The target was an AMP-binding enzyme from Nocardia coubleae, possibly a single domain of it.

Target sequence: MILRGGFNVYPTEVEAALMRHPRIAQVAVIGVPDEHYGEEIVAVVVPDGEVSEQEVIDFARSRVAKYKYPRRVEFVTELPLGPTHKVLKRELRQRFGSGE

Starting minibinder sequence: SAQLEADVRELRALIRELQRNIARLEAQRRGGASEAQRAAERRVAMQVSYLIDVAREVRAEEDSADIREILRELRALRVQINRLRAQ

The predicted pose of the binder on its target:
């Protein structure tokens, strides 16, 4: 659960919305520290074809409540997986978290 | 536009919820506020400030009388919650 601007945001809801995009192969949604709102929402995307950061943001904005959409997108070639094939979000938060 | 109408409807629903929460917090105030009361007040203040930023972005995409009214309402809520917190 991410707290952005005092609102609860659940990564699975945002991930499900983004997975409807034909040029997103995989996505992991994480919260990173933010000075103004406590946390900011970052979508870490494995693309399937050409897609821009703004296109991903706009797609999310049209499908989730206005307080839930990610304001950052990070493109990667693959998501880090653990032994159970679950995404290792701790590694993503370390890579893309505070100071970025 | 259909997007602006959806955004306005969503923001109005959130404003009504925040109004109810602020009224509840005001009714619960007795002398000094507990730690739990002050934490709830801080969360609401952050929510109001965040929705002001959201409404500004909606207005930047498509200005309207409705979004301007929403901004006036949110700014009034910000004054209201800040007055409560100052007690």
């Amino acid at each position: 659960m991410i707290l952005r601007g005092g609102f609860n945001v659940y990564p699975t809801e945002v991930e499900a919305a983004l997975m409807r995009h034909p040029r997103i192969a995989q996505v992991a949604v994480i919260g990173v520290p933010d000075e103004h709102y406590g946390e900011e929402i970052v979508a870490v995307v494995v693309p399937d074809g050409e897609v821009s950061e703004q296109e991903v943001i706009d797609f999310a904005r049209s499908r989730v409540a206005k307080y839930k959409y990610p304001r950052r997108v990070e493109f990667v070639t693959e998501l880090p997986l653990g032994p159970t094939h679950k995404v290792l979000k701790r590694e993503l938060r370390q890579r893309f978290g505070s100071g970025e | 536009s259909a997007q602006l109408e959806a955004d306005v409807r969503e923001l109005r629903a959130l404003i009504r919820e925040l109004q109810r929460n602020i009224a509840r917090l005001e009714a619960q105030r007795r002398g000094g506020a507990s730690e739990a009361q002050r934490a709830a007040e801080r969360r609401v203040a952050m929510q109001v400030s965040y929705l002001i930023d959201v409404a500004r972005e909606v207005r930047a995409e498509e200005d309207s009388a409705d979004i301007r009214e929403i901004l006036r309402e949110l700014r009034a809520l910000r004054v209201q919650i800040n007055r409560l917190r100052a007690q």

All structures and binding outcomes below were computed predictions, and none was measured.

## Variant 1: Q47L, D53Y

With Q47L and D53Y in place, the target was predicted to be engaged far worse than by the starting design, which remained the reference. No reliable pose emerged. In binder helix 2, Gln47 had hydrogen-bonded to the backbone of target Gly5 and Gly6, and Asp53 to target Tyr37. Leucine cannot make side-chain hydrogen bonds and tyrosine is much bulkier than aspartate, so either could have contributed.

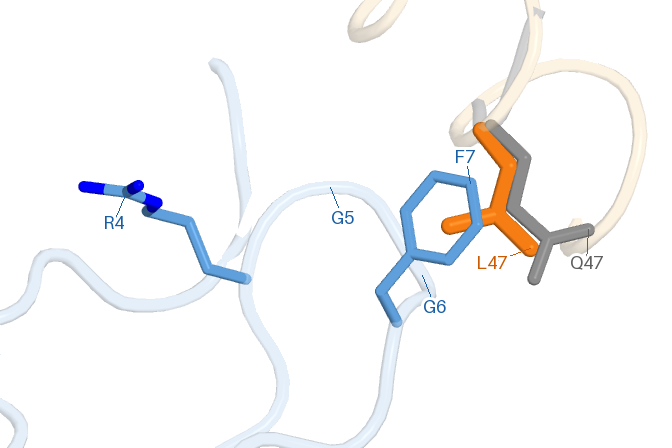
Q47L laid onto the earlier pose near target Arg4, Gly5, Gly6 and Phe7, with the old side chain gray, the new one orange and target residues blue. Dashes in these pictures mark polar contacts in a single prediction; the discussion ignores those that don't recur across predictions.

## Variant 2: Y50F

As a result of Y50F, predicted affinity was gained, and this variant became the reference. Binder Phe50, in helix 2, kept the packing against target Arg4, Gly5, Phe7, Tyr37 and Tyr67 but gave up tyrosine's hydrogen bonds to Arg4 and the Tyr67 backbone. Those bonds may not have repaid the cost of burying a hydroxyl.

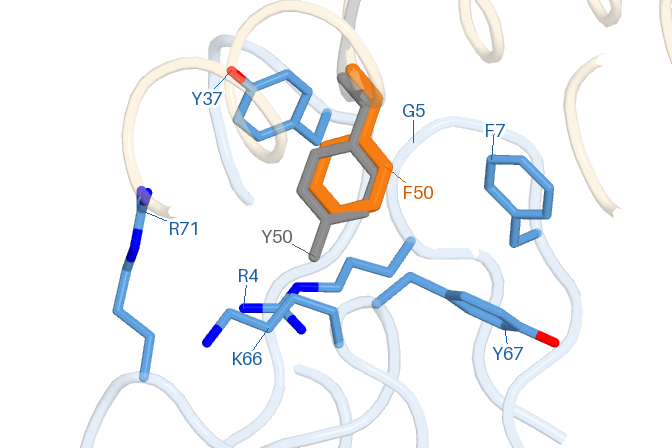
Y50F among target Arg4, Gly5, Phe7, Tyr37 and Tyr67.

## Variant 3: D7P, V58T

D7P with V58T registered as probably neutral for predicted affinity, and the reference was kept. Both binder positions still lay against target Lys66, although proline in helix 1 lost Asp7's salt bridge to it. That bridge appeared dispensable.

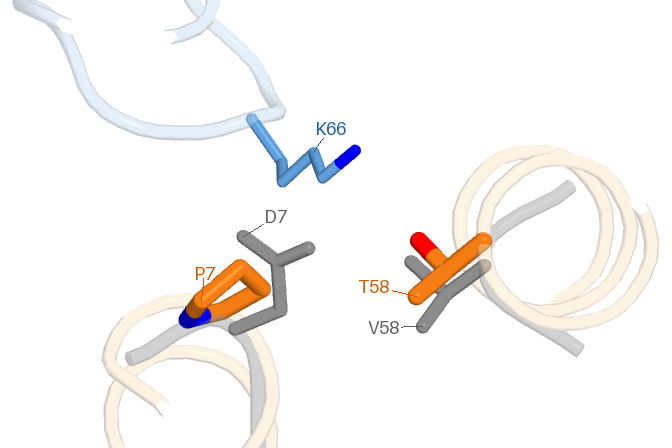
D7P and V58T beside target Lys66.

## Variant 4: L14Y, R43S, E57D

The predicted change in binding for L14Y, R43S and E57D was a large decrease, with no dependable pose, and none was kept. Binder Leu14 had rested on target Tyr67, Arg43 had hydrogen-bonded to target Gly6 and Asn8, and Glu57 had reached target Tyr69 and Arg71. The shorter serine and aspartate may have fallen short of those partners, and tyrosine may have crowded the interface.

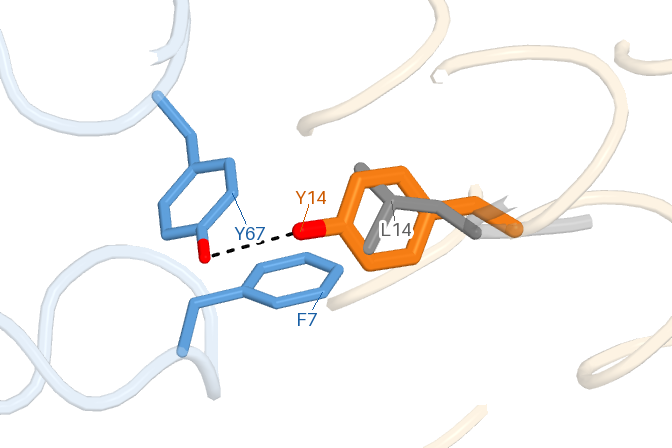
L14Y near target Phe7 and Tyr67.

## Variant 5: F50E, L51K, E57K

With F50E, L51K and E57K in place, modelled engagement was far poorer than the reference's, and the variant was dropped. The binder could not be placed with confidence. Charges replaced Phe50 and Leu51, which had both covered target Phe7, while Lys57 reversed the charge facing target Arg71. Charge burial and repulsion were both plausible causes.

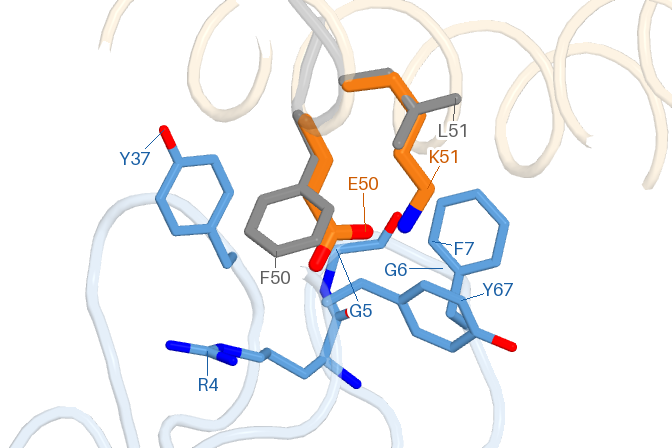
F50E and L51K laid onto the earlier pose near target Arg4, Phe7, Tyr37 and Tyr67.

## Variant 6: Q3M, F50L

Q3M and F50L brought a gain in predicted affinity, giving a new reference. Binder Met3, in helix 1, only grazed target Ser62, much as glutamine had. Leu50 kept all of phenylalanine's partners, and binder Val54 now reached target Tyr67, perhaps because the smaller leucine let the helix settle closer.

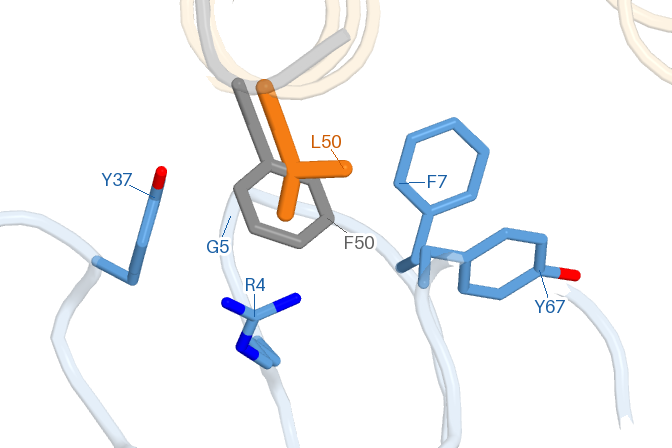
F50L among target Arg4, Gly5, Phe7, Tyr37 and Tyr67.

## Variant 7: D7Y, E10R

D7Y with E10R was flagged for a large predicted affinity loss and set aside. No credible pose was found. Binder Asp7 had paired with target Lys66, and Glu10 had touched target Ala65. Since variant 3 tolerated losing Asp7, tyrosine's bulk or a positive charge near Lys66 seemed likelier explanations.

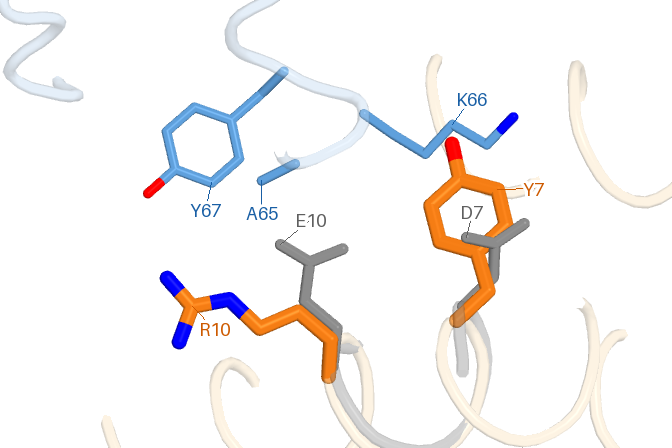
E10R and D7Y laid onto the earlier pose near target Ala65, Lys66 and Tyr67.

## Variant 8: L50V, E57Q

For L50V and E57Q, computed binding decreased, and the reference stood. Binder Val50 no longer reached target Arg4 or Tyr67, suggesting it was too short. Neutral Gln57 lost the salt bridge to target Arg71 and merely brushed Tyr69. Either loss could have mattered.

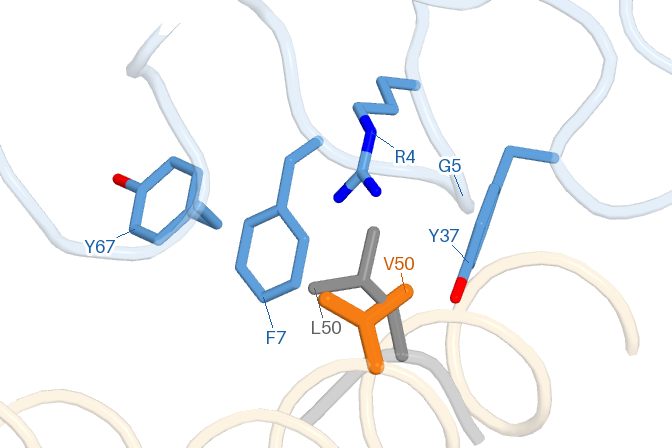
L50V near target Arg4, Gly5, Phe7, Tyr37 and Tyr67.

## Variant 9: M46I, L50F, E61D

With M46I, L50F and E61D in place, predicted engagement was far worse than the reference's, so they were discarded. All three binder positions kept their partners, including Asp61's salt bridges to target Arg61 and Lys66. Binder Gln47 lost its backbone hydrogen bond to target Gly5, while helix 1 gained some packing. These shifts did not explain so large a drop.

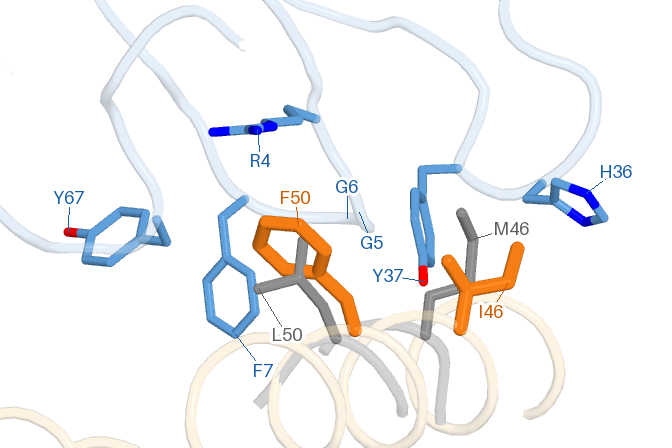
L50F and M46I near target Arg4, Gly5, Phe7, Tyr37 and Tyr67.

## Variant 10: Q47W, L51F, V54D

As a result of Q47W, L51F and V54D, much predicted affinity was lost, along with any trustworthy pose, and the reference was retained. Two larger aromatics may not have fitted where binder Gln47 and Leu51 had met target Phe7. Asp54 also put a charge where valine had packed against target Lys66 and Tyr67.

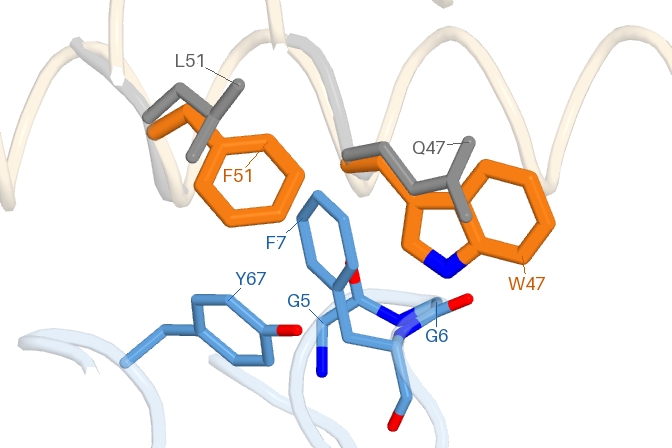
Q47W and L51F laid onto the earlier pose near target Gly5, Gly6, Phe7 and Tyr67.

## Variant 11: L50F

L50F alone was marked as a predicted affinity loss and was not adopted. Binder Phe50 touched the same target residues as leucine, but Val54 lost contact with target Tyr67. This isolated leucine as the preferred residue in this background, possibly because it let Val54 approach.

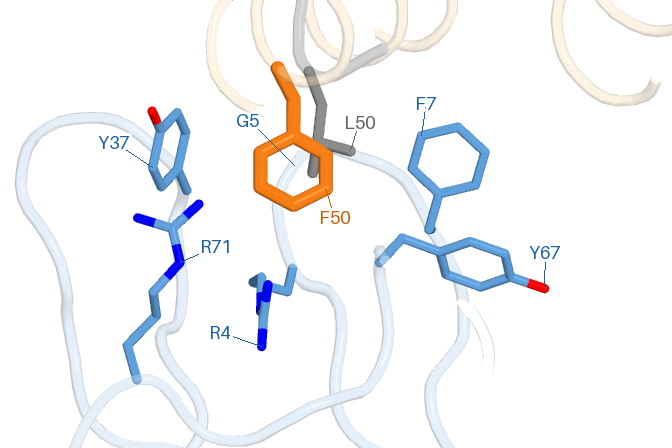
L50F among target Arg4, Gly5, Phe7, Tyr37 and Tyr67.

## Variant 12: E10D, L50F, V54I

The computed change in binding for E10D, L50F and V54I was an increase, and this became the reference. Binder Ile54 reached target Lys66 and Tyr67 even with Phe50 present, so its extra carbon may have closed the gap seen in variant 11. Binder Asp10 drew back from target Ala65, Leu14 gained target Phe7 and Glu57 gained target Lys66. Binder Gln47 again lost its backbone bond to target Gly5, evidently a tolerable loss.

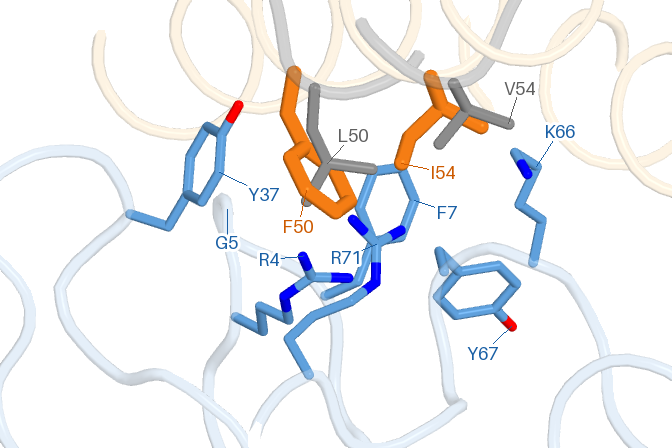
L50F and V54I near target Arg4, Phe7, Tyr37, Lys66 and Tyr67.

## Variant 13: V48I, I54V, E62G

With V48I, I54V and E62G in place, the target was expected to be engaged less well than by the reference, which was kept. Binder positions 48 and 62 made no lasting target contact. Val54 lost target Tyr67, although binder Glu57 regained a hydrogen bond to target Tyr69. This fitted a preference for isoleucine beside Phe50, without isolating it.

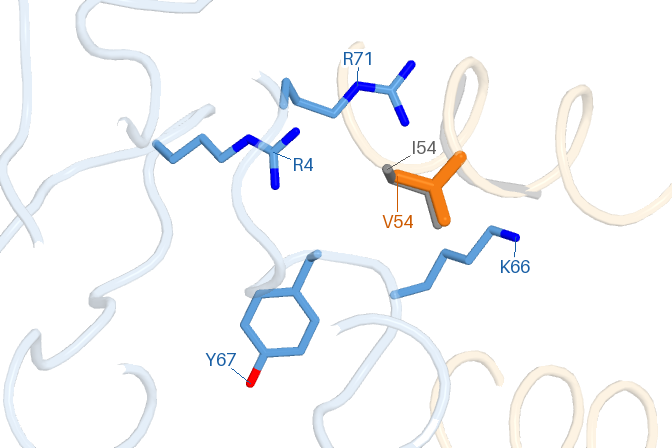
I54V near target Arg4, Lys66, Tyr67 and Arg71.

## Variant 14: M46I, S49P, R85M

Following M46I, S49P and R85M, predicted affinity rose, and the variant became the reference. Binder Ile46 lay against target Gly5 as methionine had, while Pro49 and Met85, in helices 2 and 3, had no persistent target contact. Binder Asp7 and Glu57 gained salt bridges to target Arg61 and Lys66, respectively, and Asp53 gained packing against target Tyr37. Proline may have adjusted the helix, but no single substitution could be credited.

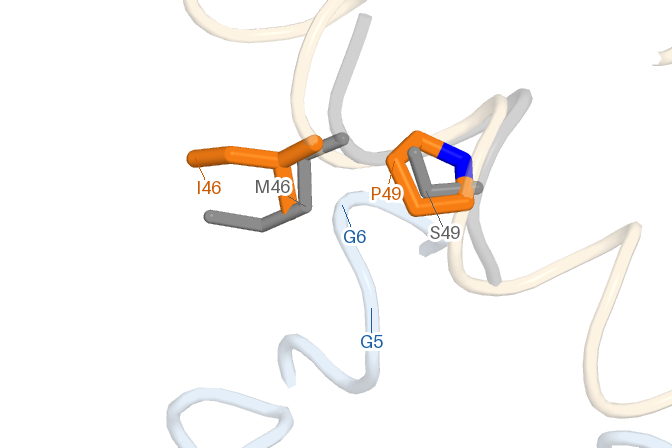
M46I and S49P near target Gly5 and Gly6.

## Variant 15: Q19R, A39E

Q19R with A39E registered as a likely non-event for predicted affinity, and neither was kept. Neither binder position held a contact with the target before or after, which probably explained why the new charges were tolerated.

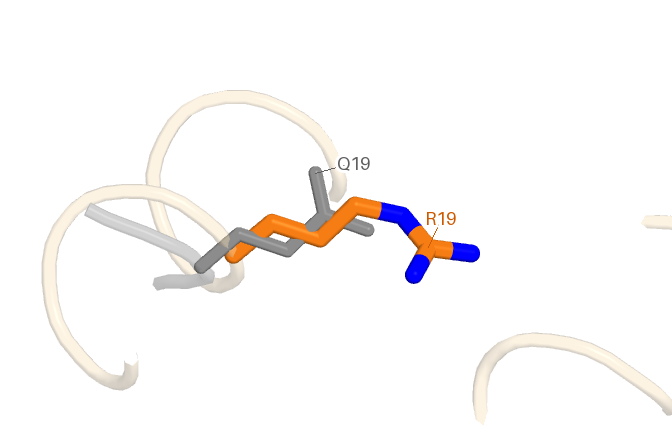
Q19R, with no target residue close enough to draw.

## Variant 16: Q28E, A40E, F50M

For Q28E, A40E and F50M, modelled binding decreased sharply, and the reference stood. Neither new glutamate made steady target contact, and binder Met50 kept phenylalanine's partners. However, binder Met3 and Asp7 lost target Arg61, and Asp53 lost its packing against target Tyr37. Flexible methionine may have anchored the helix less firmly, though indirect effects of the glutamates were not excluded.

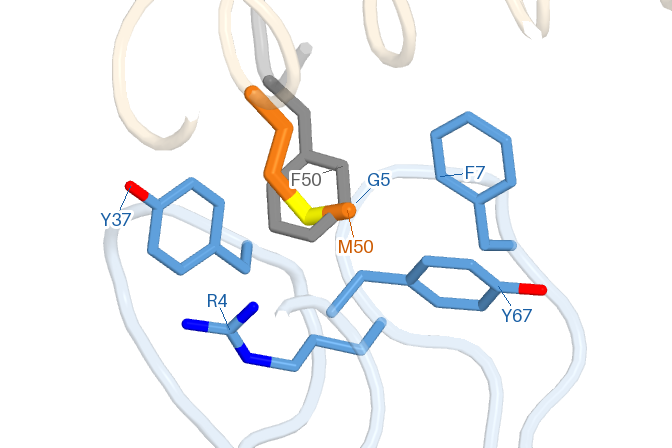
F50M among target Arg4, Gly5, Phe7, Tyr37 and Tyr67.

## Variant 17: G32R

With G32R in place, the target was predicted to be engaged about as well as by the reference, which was kept. This binder loop position stayed clear of the target. Binder Met3 and Asp7 lost target Arg61, and Glu57 lost its salt bridge to target Lys66, suggesting that these contacts were not decisive.

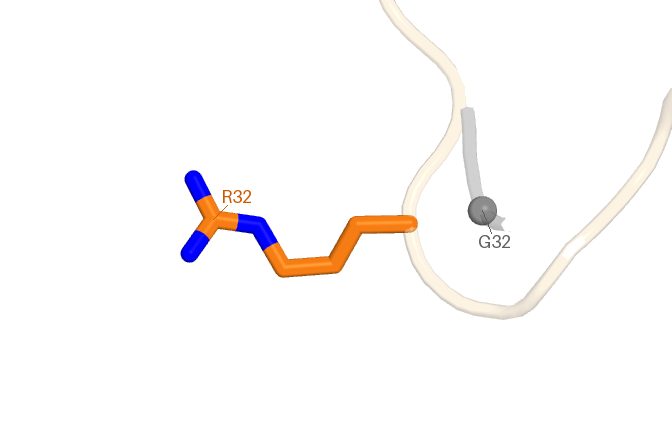
G32R, with no target residue near enough to show.

## Final design and what the target favors

Variant 14 was the best overall, carrying Q3M, E10D, M46I, S49P, Y50F, V54I and R85M. It was predicted to bind far better than the starting design, with a confidently modelled interface.

Final sequence: SAMLEADVRDLRALIRELQRNIARLEAQRRGGASEAQRAAERRVAIQVPFLIDIAREVRAEEDSADIREILRELRALRVQINRLMAQ

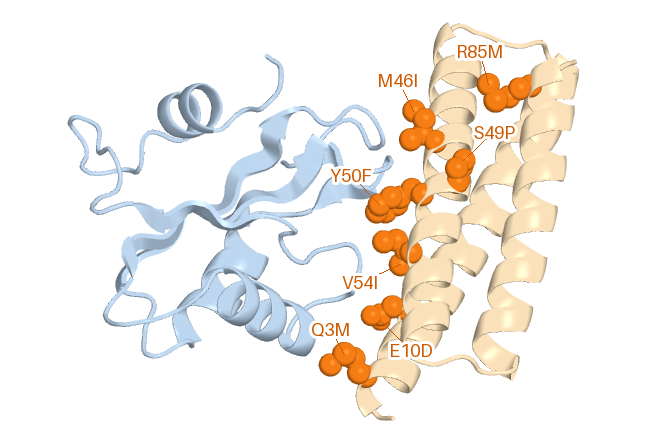
The final complex, with the target pale blue, the binder pale orange and side chains that differ from the start as orange spheres.

The predictions favored a hydrophobic center on binder helix 2. Position 50, facing target Arg4, Gly5, Phe7, Tyr37 and Tyr67, did best with leucine or phenylalanine. Its partner at 54 seemed to need to reach target Tyr67, which valine managed alongside Leu50 and isoleucine alongside Phe50. Binder Leu14 and Leu51 covered target Phe7.

Around this center, the favored designs kept binder Arg43 and Gln47 as hydrogen-bond donors to the target Gly6 backbone, Asp53 facing target Tyr37, and Glu57 and Glu61 facing the basic target residues Arg61, Lys66 and Arg71.

The predictions disfavored a hydroxyl on the ring at binder position 50. On evidence from combined substitutions only, they also argued against valine or methionine there, charges at 50, 51 or 54, larger aromatics at 14, 47, 51 or 53, and positive residues facing the target's basic patch.